# Substitutions in a minibinder against aspartate 1-decarboxylase

The target was bacterial aspartate 1-decarboxylase.

Target sequence: MLRTMCKSKIRGAVITATMLHYEGSIGIDRKIMAAADMLPWERVQVVNLSNGARLETYVIEEKAGSGIISLKGPAARLGQVGDEVIIISYVAVCEEEAHKLQPKVVRLKAKNKLE

Starting binder sequence: SKKMEKIRKALEEYLDIFGEDFLRQMLKYENAKKNLKFYLSFFDGFDNEEAEEYVRAFYEYAKENYGR

The predicted pose of the binder on its target:
Amino acid sequence: MLRTMCKSKIRGAVITATMLHYEGSIGIDRKIMAAADMLPWERVQVVNLSNGARLETYVIEEKAGSGIISLKGPAARLGQVGDEVIIISYVAVCEEEAHKLQPKVVRLKAKNKLE
Amino acid sequence: SKKMEKIRKALEEYLDIFGEDFLRQMLKYENAKKNLKFYLSFFDGFDNEEAEEYVRAFYEYAKENYGR
């Protein structure tokens, strides 16, 4: 039996740009992506603390070290610059692995810098 | 001209991060100006008046160079 488990989570993220008429979904600073074990095109859930919106989308890279986190295309309708979000990725694992899994939690501080 | 040089330097930094397409978006979409204004405040600590001055200068630069 497979269980869908939280694999990694980014907390304290602030949306820095919204681009409705642009290709993509959620852009994340490549350095933050690496710290959170997230790959380009990986499916993520975004939960918006500022307005309660929840969406699923995929990740696209932003310039490493930029601190940019952007909502692109339809996702831009579900937030605005300054909103705080939680970005969560999931993994399907067998029962045995599910009991051993430790999700990777990445916390961002001021200017979306890694803690 | 010292002020203009500071603005041109900031423009070069933004083009490196966002690419030239953000200038075209500033001409078409109010949201692009909001993105730039937020960036200046969030990353560079600009107050509202400073950020708006830079946004206006970037818009005029974009209009002159991409508005045709």

All structures and binding outcomes came from computed models of the complex, not from measurements.

## 1. p.Phe22Thr, p.Asn35Gln, p.Phe43Tyr

This variant was expected to be a weaker binder than the starting design, which remained the current lead. In binder helix 3, Gln35 added a hydrogen bond to target Thr18, while Tyr43 traded broad packing for a bond to the backbone of target Ser66. Thr22 in helix 2 met target Met19. The contacts alone did not identify the costly substitution.

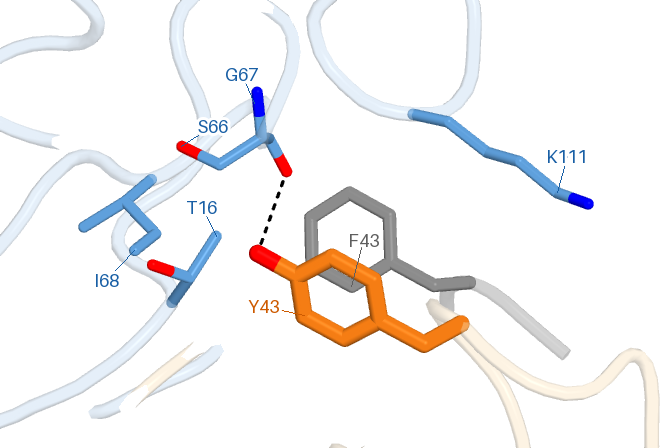
p.Phe43Tyr, with the old side chain gray, the new one orange, and target residues including Ser66 and Lys111 blue. In every panel, a dashed line is a polar contact in that particular model; the text counts only contacts that most of the models share.

## 2. p.Asp16Leu, p.Phe38Tyr, p.Phe42Met

A much weaker binder was predicted, with no reliable placement on the target. Leucine could not keep the salt bridge from helix 1 to target Lys63. Both phenylalanines, in helix 3, had packed against target Val14 and Thr16, where an added hydroxyl or a flexible chain may have fitted poorly.

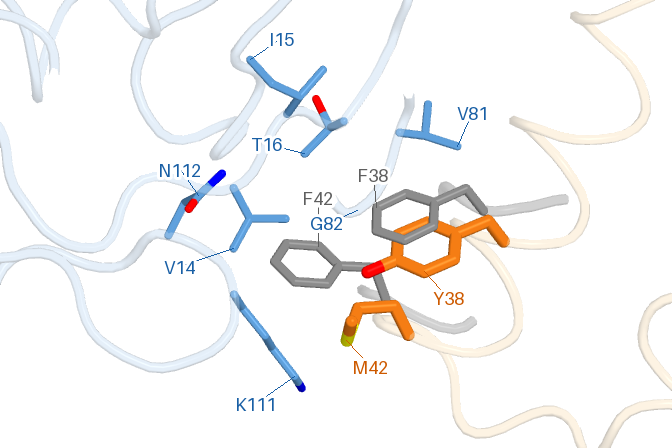
p.Phe38Tyr and p.Phe42Met, superimposed on the earlier pose, near target Val14 and Thr16.

## 3. p.Tyr29Glu, p.Asn35Gln, p.Phe43Tyr

This combination was expected to be a stronger binder and became the current lead. In a binder loop, Tyr29 had rested against target His21; Glu29 hydrogen-bonded to the backbone of target Leu20 and His21 and packed against Met19 and Leu20. Binder Gln35 and Tyr43 bonded as in variant 1. Since both variants shared that pair, the difference lay in gaining Glu29, keeping Phe22 (now against target Ala17), or both.

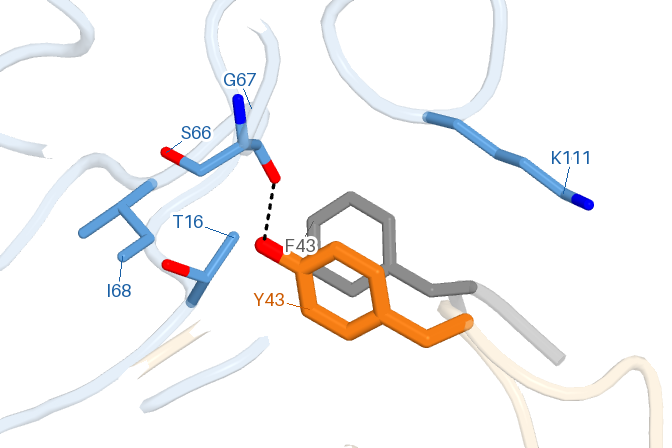
p.Phe43Tyr beside target Thr16 and Ser66.

## 4. p.Glu12Lys, p.Asp16Glu, p.Tyr39Phe

Predicted binding was essentially unchanged, and the current lead stayed. The longer Glu16 lost the salt bridge to target Lys63 but kept the backbone hydrogen bond. Binder positions 12 and 39 made no steady contact before or after, while Asn31 regained a bond to target Thr18, possibly compensating.

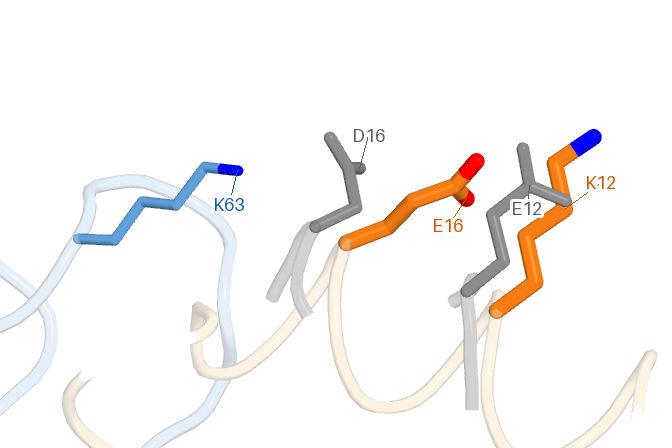
p.Asp16Glu and p.Glu12Lys with target Lys63.

## 5. p.Phe22Thr, p.Gln35Phe, p.Phe38Asp

The variant was expected to bind far more weakly, and no dependable complex emerged. Phe35 could not reproduce glutamine's side-chain bonding to target Thr18. Asp38 put a charge where a ring had covered target Val14 and Val81, probably a poor match.

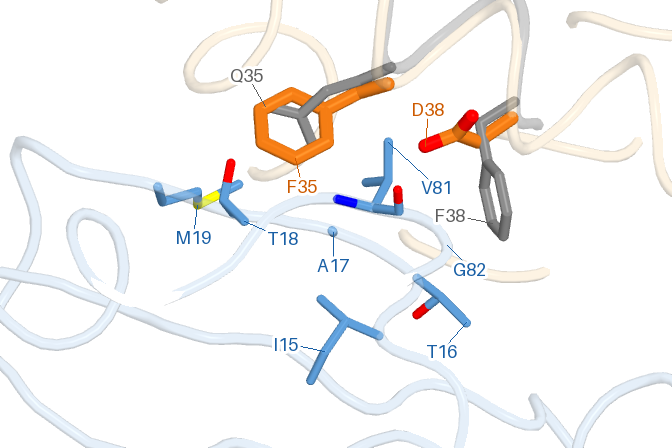
p.Phe38Asp and p.Gln35Phe, superimposed on the earlier pose, near target Thr18 and Val81.

## 6. p.Phe18Asn, p.Phe38Ser, p.Phe42Glu

Expected binding fell sharply, leaving the binder's position uncertain. Phe18 in helix 1 had contacted target Ile68, and the other two rings had shared target Val14 and Thr16. Polar replacements presumably removed too much hydrophobic surface.

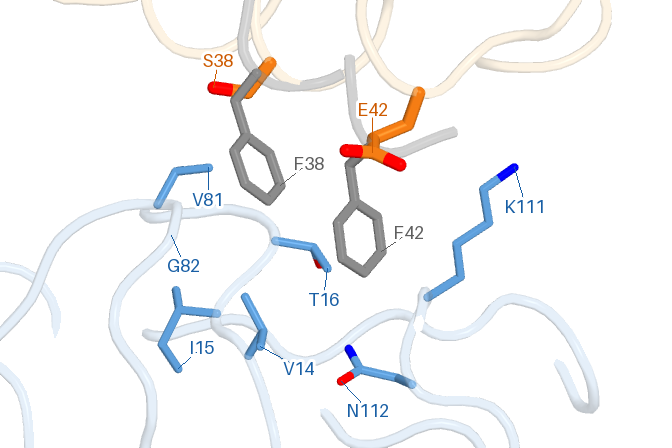
p.Phe38Ser and p.Phe42Glu near target Val14, Thr16 and Val81.

## 7. p.Phe22Tyr, p.Glu29Val, p.Gln35Val

These substitutions were expected to give a much weaker binder. Binder Tyr22 kept target Met19 but lost Ala17. Val29 made no steady contact, and Val35 retained only target Val81. Valine's side chain cannot hydrogen-bond, so the lost bonds to target Thr18, Leu20 and His21 offered a likely explanation.

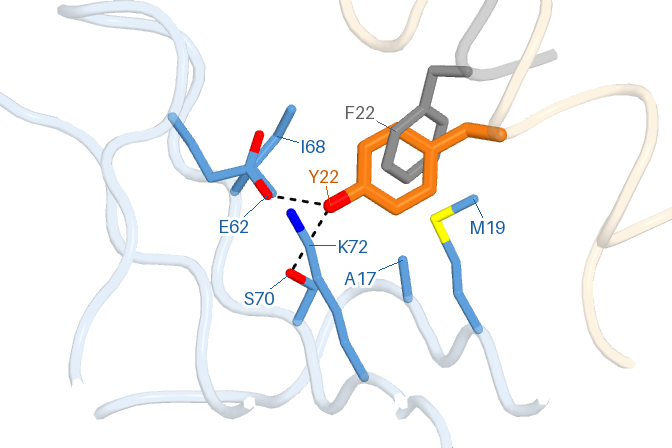
p.Phe22Tyr beside target Ala17 and Met19.

## 8. p.Glu29Phe, p.Phe42Tyr, p.Tyr43Met

The prediction was a far weaker binder without a trustworthy pose. The carboxylate and hydroxyl suited to bonding the target backbone at Leu20, His21 and Ser66 were gone. Binder Tyr42 also added a hydroxyl to a ring that had packed against target Val14, perhaps unfavorably.

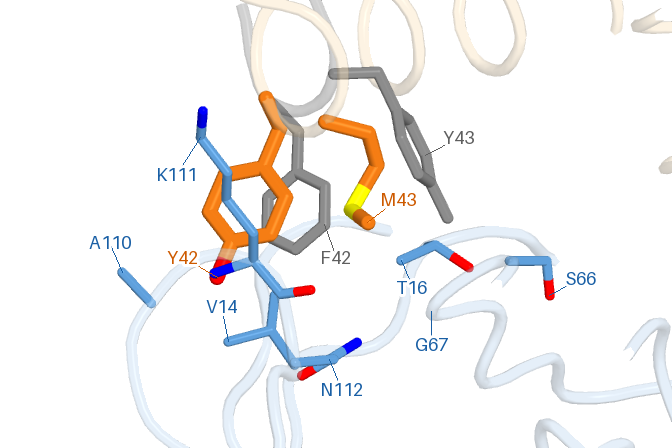
p.Phe42Tyr and p.Tyr43Met near target Val14, Ser66 and Lys111.

## 9. p.Asp16Glu, p.Glu29Gln, p.Phe38Arg

Much weaker binding was expected, and the model could not settle on an arrangement. Glu16 had been tolerated in variant 4, and Gln29 could still form hydrogen bonds. Suspicion therefore fell on charged Arg38, replacing the ring against target Val14 and Val81, although it was not tested alone.

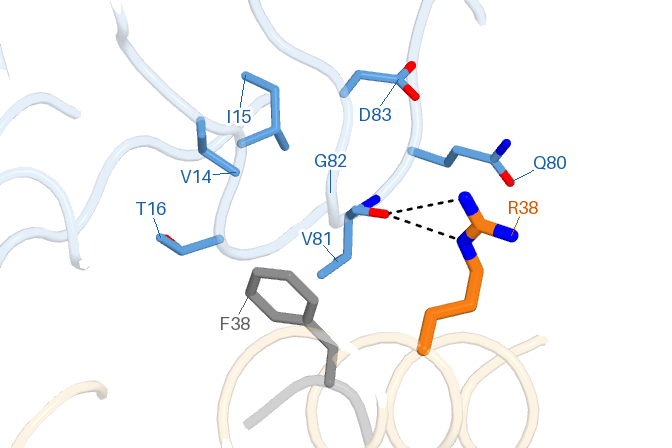
p.Phe38Arg near target Val14, Val81 and Gly82.

## 10. p.Asp16Gln, p.Glu29Tyr, p.Gln35Tyr

This variant was expected to be a far weaker binder and could not be placed reliably. Gln16 lacked the charge that paired with target Lys63, and position 29 reverted to its starting residue. The bulky Tyr35 may have been unable to match glutamine's fit against target Thr18.

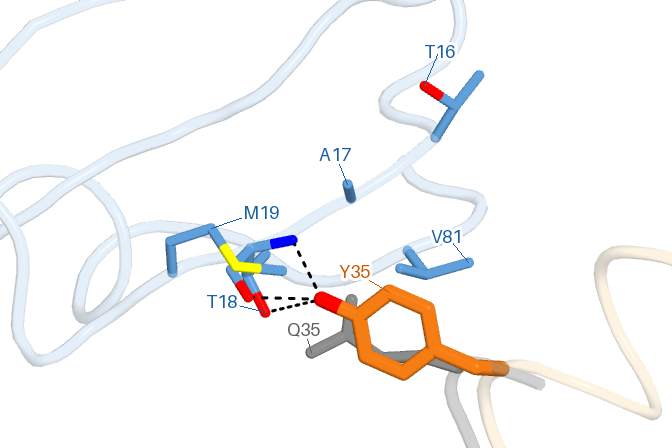
p.Gln35Tyr near target Thr18 and Val81.

## 11. p.Phe18Tyr, p.Gln25Glu, p.Glu50Thr

A stronger binder was predicted, and this variant became the current lead. Binder Tyr18 kept the packing against target Ile68, reached Ala17, and hydrogen-bonded to Thr16 at both backbone and side chain. Glu25 in helix 2 added target Tyr22 to its contact with Met19, while Thr50 in helix 4 made no steady contact. The new hydroxyl on Tyr18 was a plausible contributor, but its effect was not isolated.

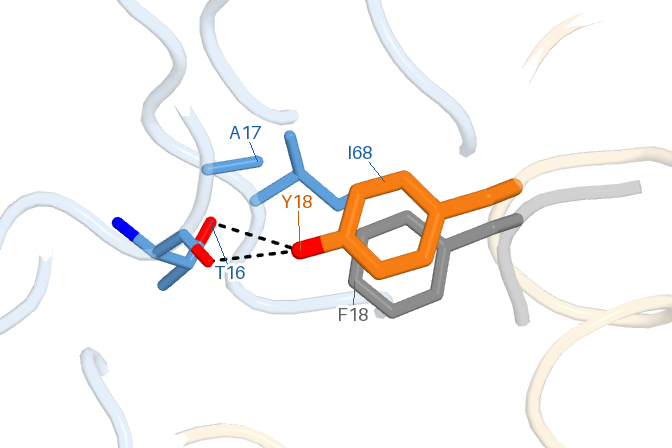
p.Phe18Tyr beside target Thr16, Ala17 and Ile68.

## 12. p.Asp16Glu, p.Asp47Ser, p.Ala62Ser

Relative to the new lead, this variant was expected to be a weaker binder. Glu16 again lost the salt bridge to target Lys63, and some packing against target Met19, Tyr22 and Ser66 disappeared. Binder positions 47 (loop) and 62 (helix 4) had no steady contacts. Given the neutral result of variant 4, the salt bridge was an incomplete explanation.

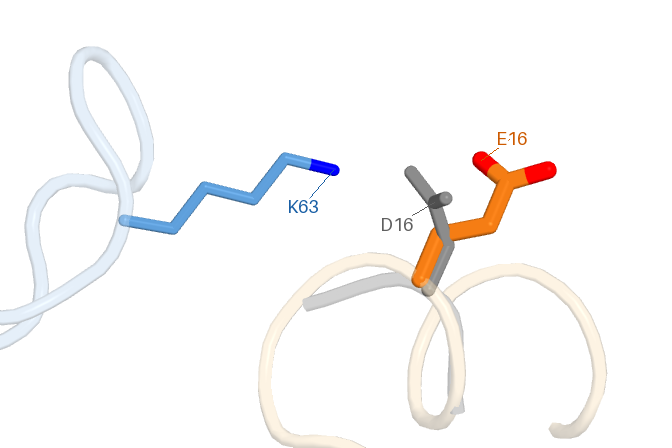
p.Asp16Glu with target Lys63.

## 13. p.Lys34Tyr, p.Gln35Leu, p.Phe38Asn

Modelled binding was far weaker, with no credible pose. In helix 3, Lys34 had hydrogen-bonded to target Gln80, Gln35 had bonded to target Thr18, and Phe38 had covered target valines. Making the polar positions more hydrophobic and the hydrophobic one polar probably spoiled this match.

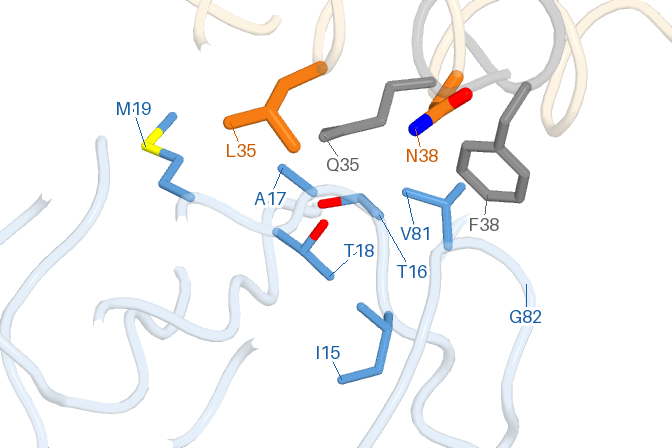
p.Phe38Asn and p.Gln35Leu near target Thr18 and Val81.

## 14. p.Glu29Asp, p.Gln35Ile, p.Phe42Met

The result was expected to be a much weaker binder, of uncertain orientation. The shorter Asp29 may not have reached the backbone of target Leu20 and His21. Ile35 had no amide for target Thr18, and Met42 lacked the ring that had lain against target Val14.

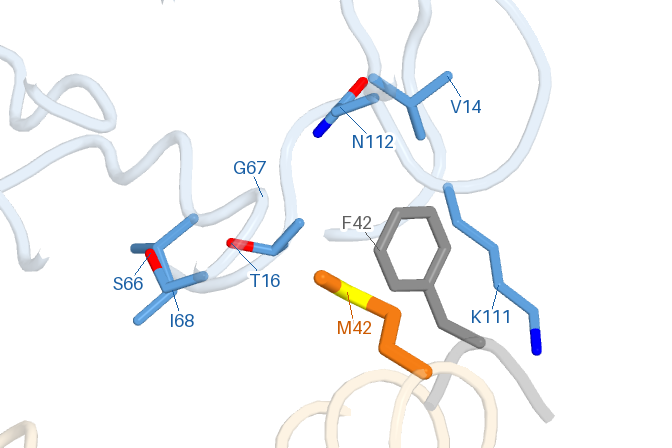
p.Phe42Met near target Val14, Thr16 and Lys111.

## 15. p.Asp16Gly, p.Tyr18Phe, p.Phe22Arg

Predicted binding weakened greatly. Gly16 lost the salt bridge to target Lys63, and Phe18 lost the bonds to target Thr16. Arg22 gave up packing against target Ala17 and Tyr22; it paired with target Glu62 but lay near target Lys72, whose like charge may have offset that gain.

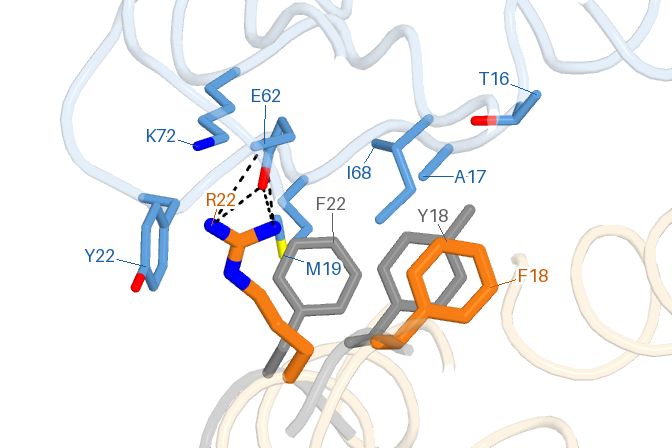
p.Phe22Arg and p.Tyr18Phe with target Thr16, Glu62 and Lys72.

## 16. p.Glu29Gln, p.Phe42Met, p.Tyr43Ser

A weaker binder was expected. Gln29 still bonded to the target backbone, at Thr18 and Leu20. However, Met42 kept only target Lys111, which Ser43 merely grazed after losing the bond to target Ser66. Removing both rings probably left this end of helix 3 poorly packed.

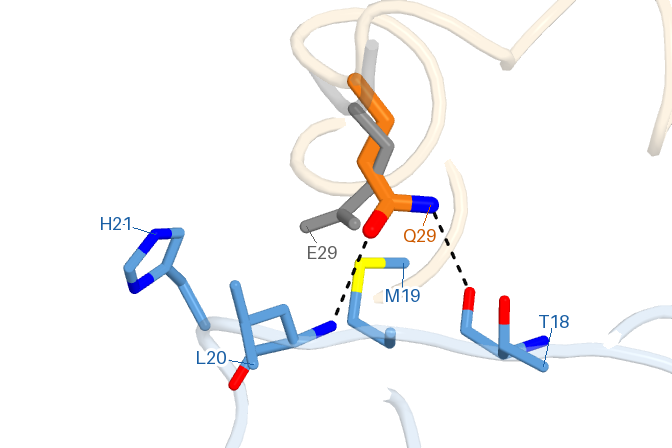
p.Glu29Gln beside target Thr18, Leu20 and His21.

## 17. p.Met26Phe, p.Lys34Met, p.Tyr43Trp

This variant was expected to bind much more weakly. Phe26 in helix 2 preserved contact with target Met19. Met34 and Trp43 exchanged hydrogen bonds to target Gln80 and Ser66 for packing, against Val81 and the surface around Ile68 respectively. Binder Tyr18 also lost a bond to target Thr16. The new packing apparently did not compensate.

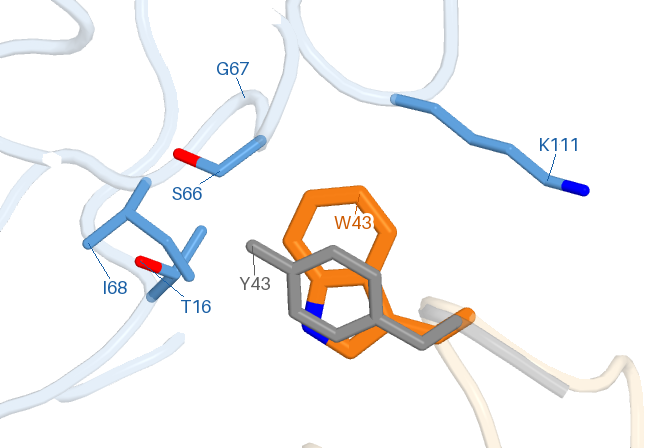
p.Tyr43Trp beside target Ser66, Ile68 and Lys111.

## 18. p.Asp16Glu, p.Phe22Met, p.Lys34Tyr

A far weaker binder was predicted. Glu16 lost the salt bridge to target Lys63, Met22 retained only target Met19, and Tyr34 traded the bond to target Gln80 for contact with Val81. Binder Glu25 and Met26 also lost target Met19, suggesting a looser fit along helix 2.

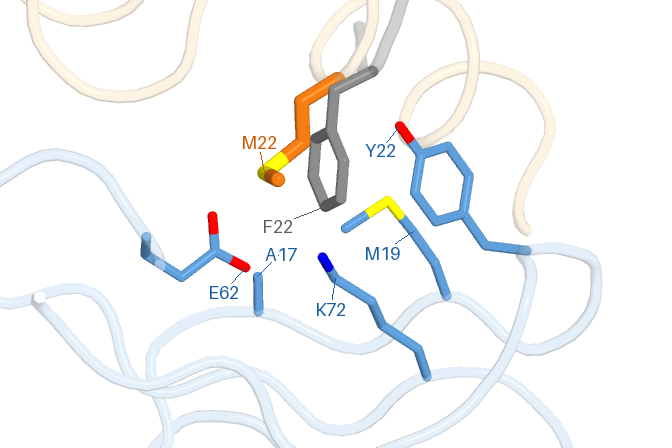
p.Phe22Met beside target Ala17, Met19 and Tyr22.

## What the predictions favored

Variant 11 was the best design and was expected to be a much stronger binder than the start. Its confidently modelled complex carried p.Phe18Tyr, p.Gln25Glu, p.Tyr29Glu, p.Asn35Gln, p.Phe43Tyr and p.Glu50Thr in the binder.

Final binder sequence: SKKMEKIRKALEEYLDIYGEDFLREMLKEENAKKQLKFYLSFYDGFDNETAEEYVRAFYEYAKENYGR

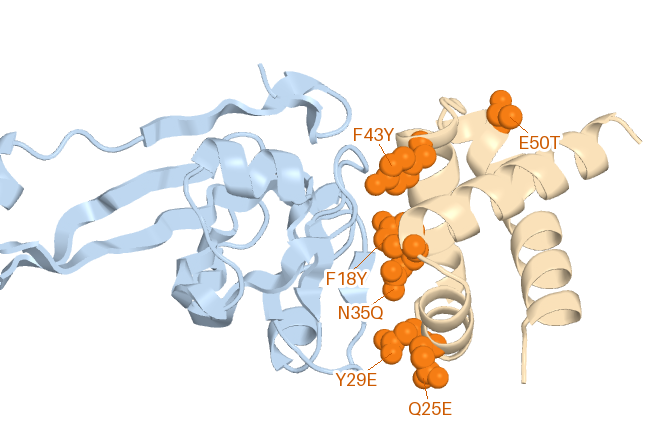
The final complex, with the target pale blue, the binder pale orange, and side chains differing from the start as orange spheres.

Because substitutions came in groups, preferences at single positions remained inferences. The predictions favored aromatic packing: binder Phe38 and Phe42 over target Val14 and Thr16, and binder Phe22, supported by Glu25 and Met26, around target Met19.

Around these rings, they favored polar groups of suitable reach: Tyr18 for target Thr16, Gln35 for target Thr18, Lys34 for target Gln80, and Glu29 and Tyr43 for the target backbone at Leu20, His21 and Ser66. Asp16 paired with target Lys63, though the evidence for needing that salt bridge was mixed.

The changes to avoid were replacing Phe38, even with tyrosine, replacing Phe22 or Phe42, and putting hydrophobic or aromatic side chains at binder positions 34 and 35. Every variant containing one of these was expected to be a weaker binder.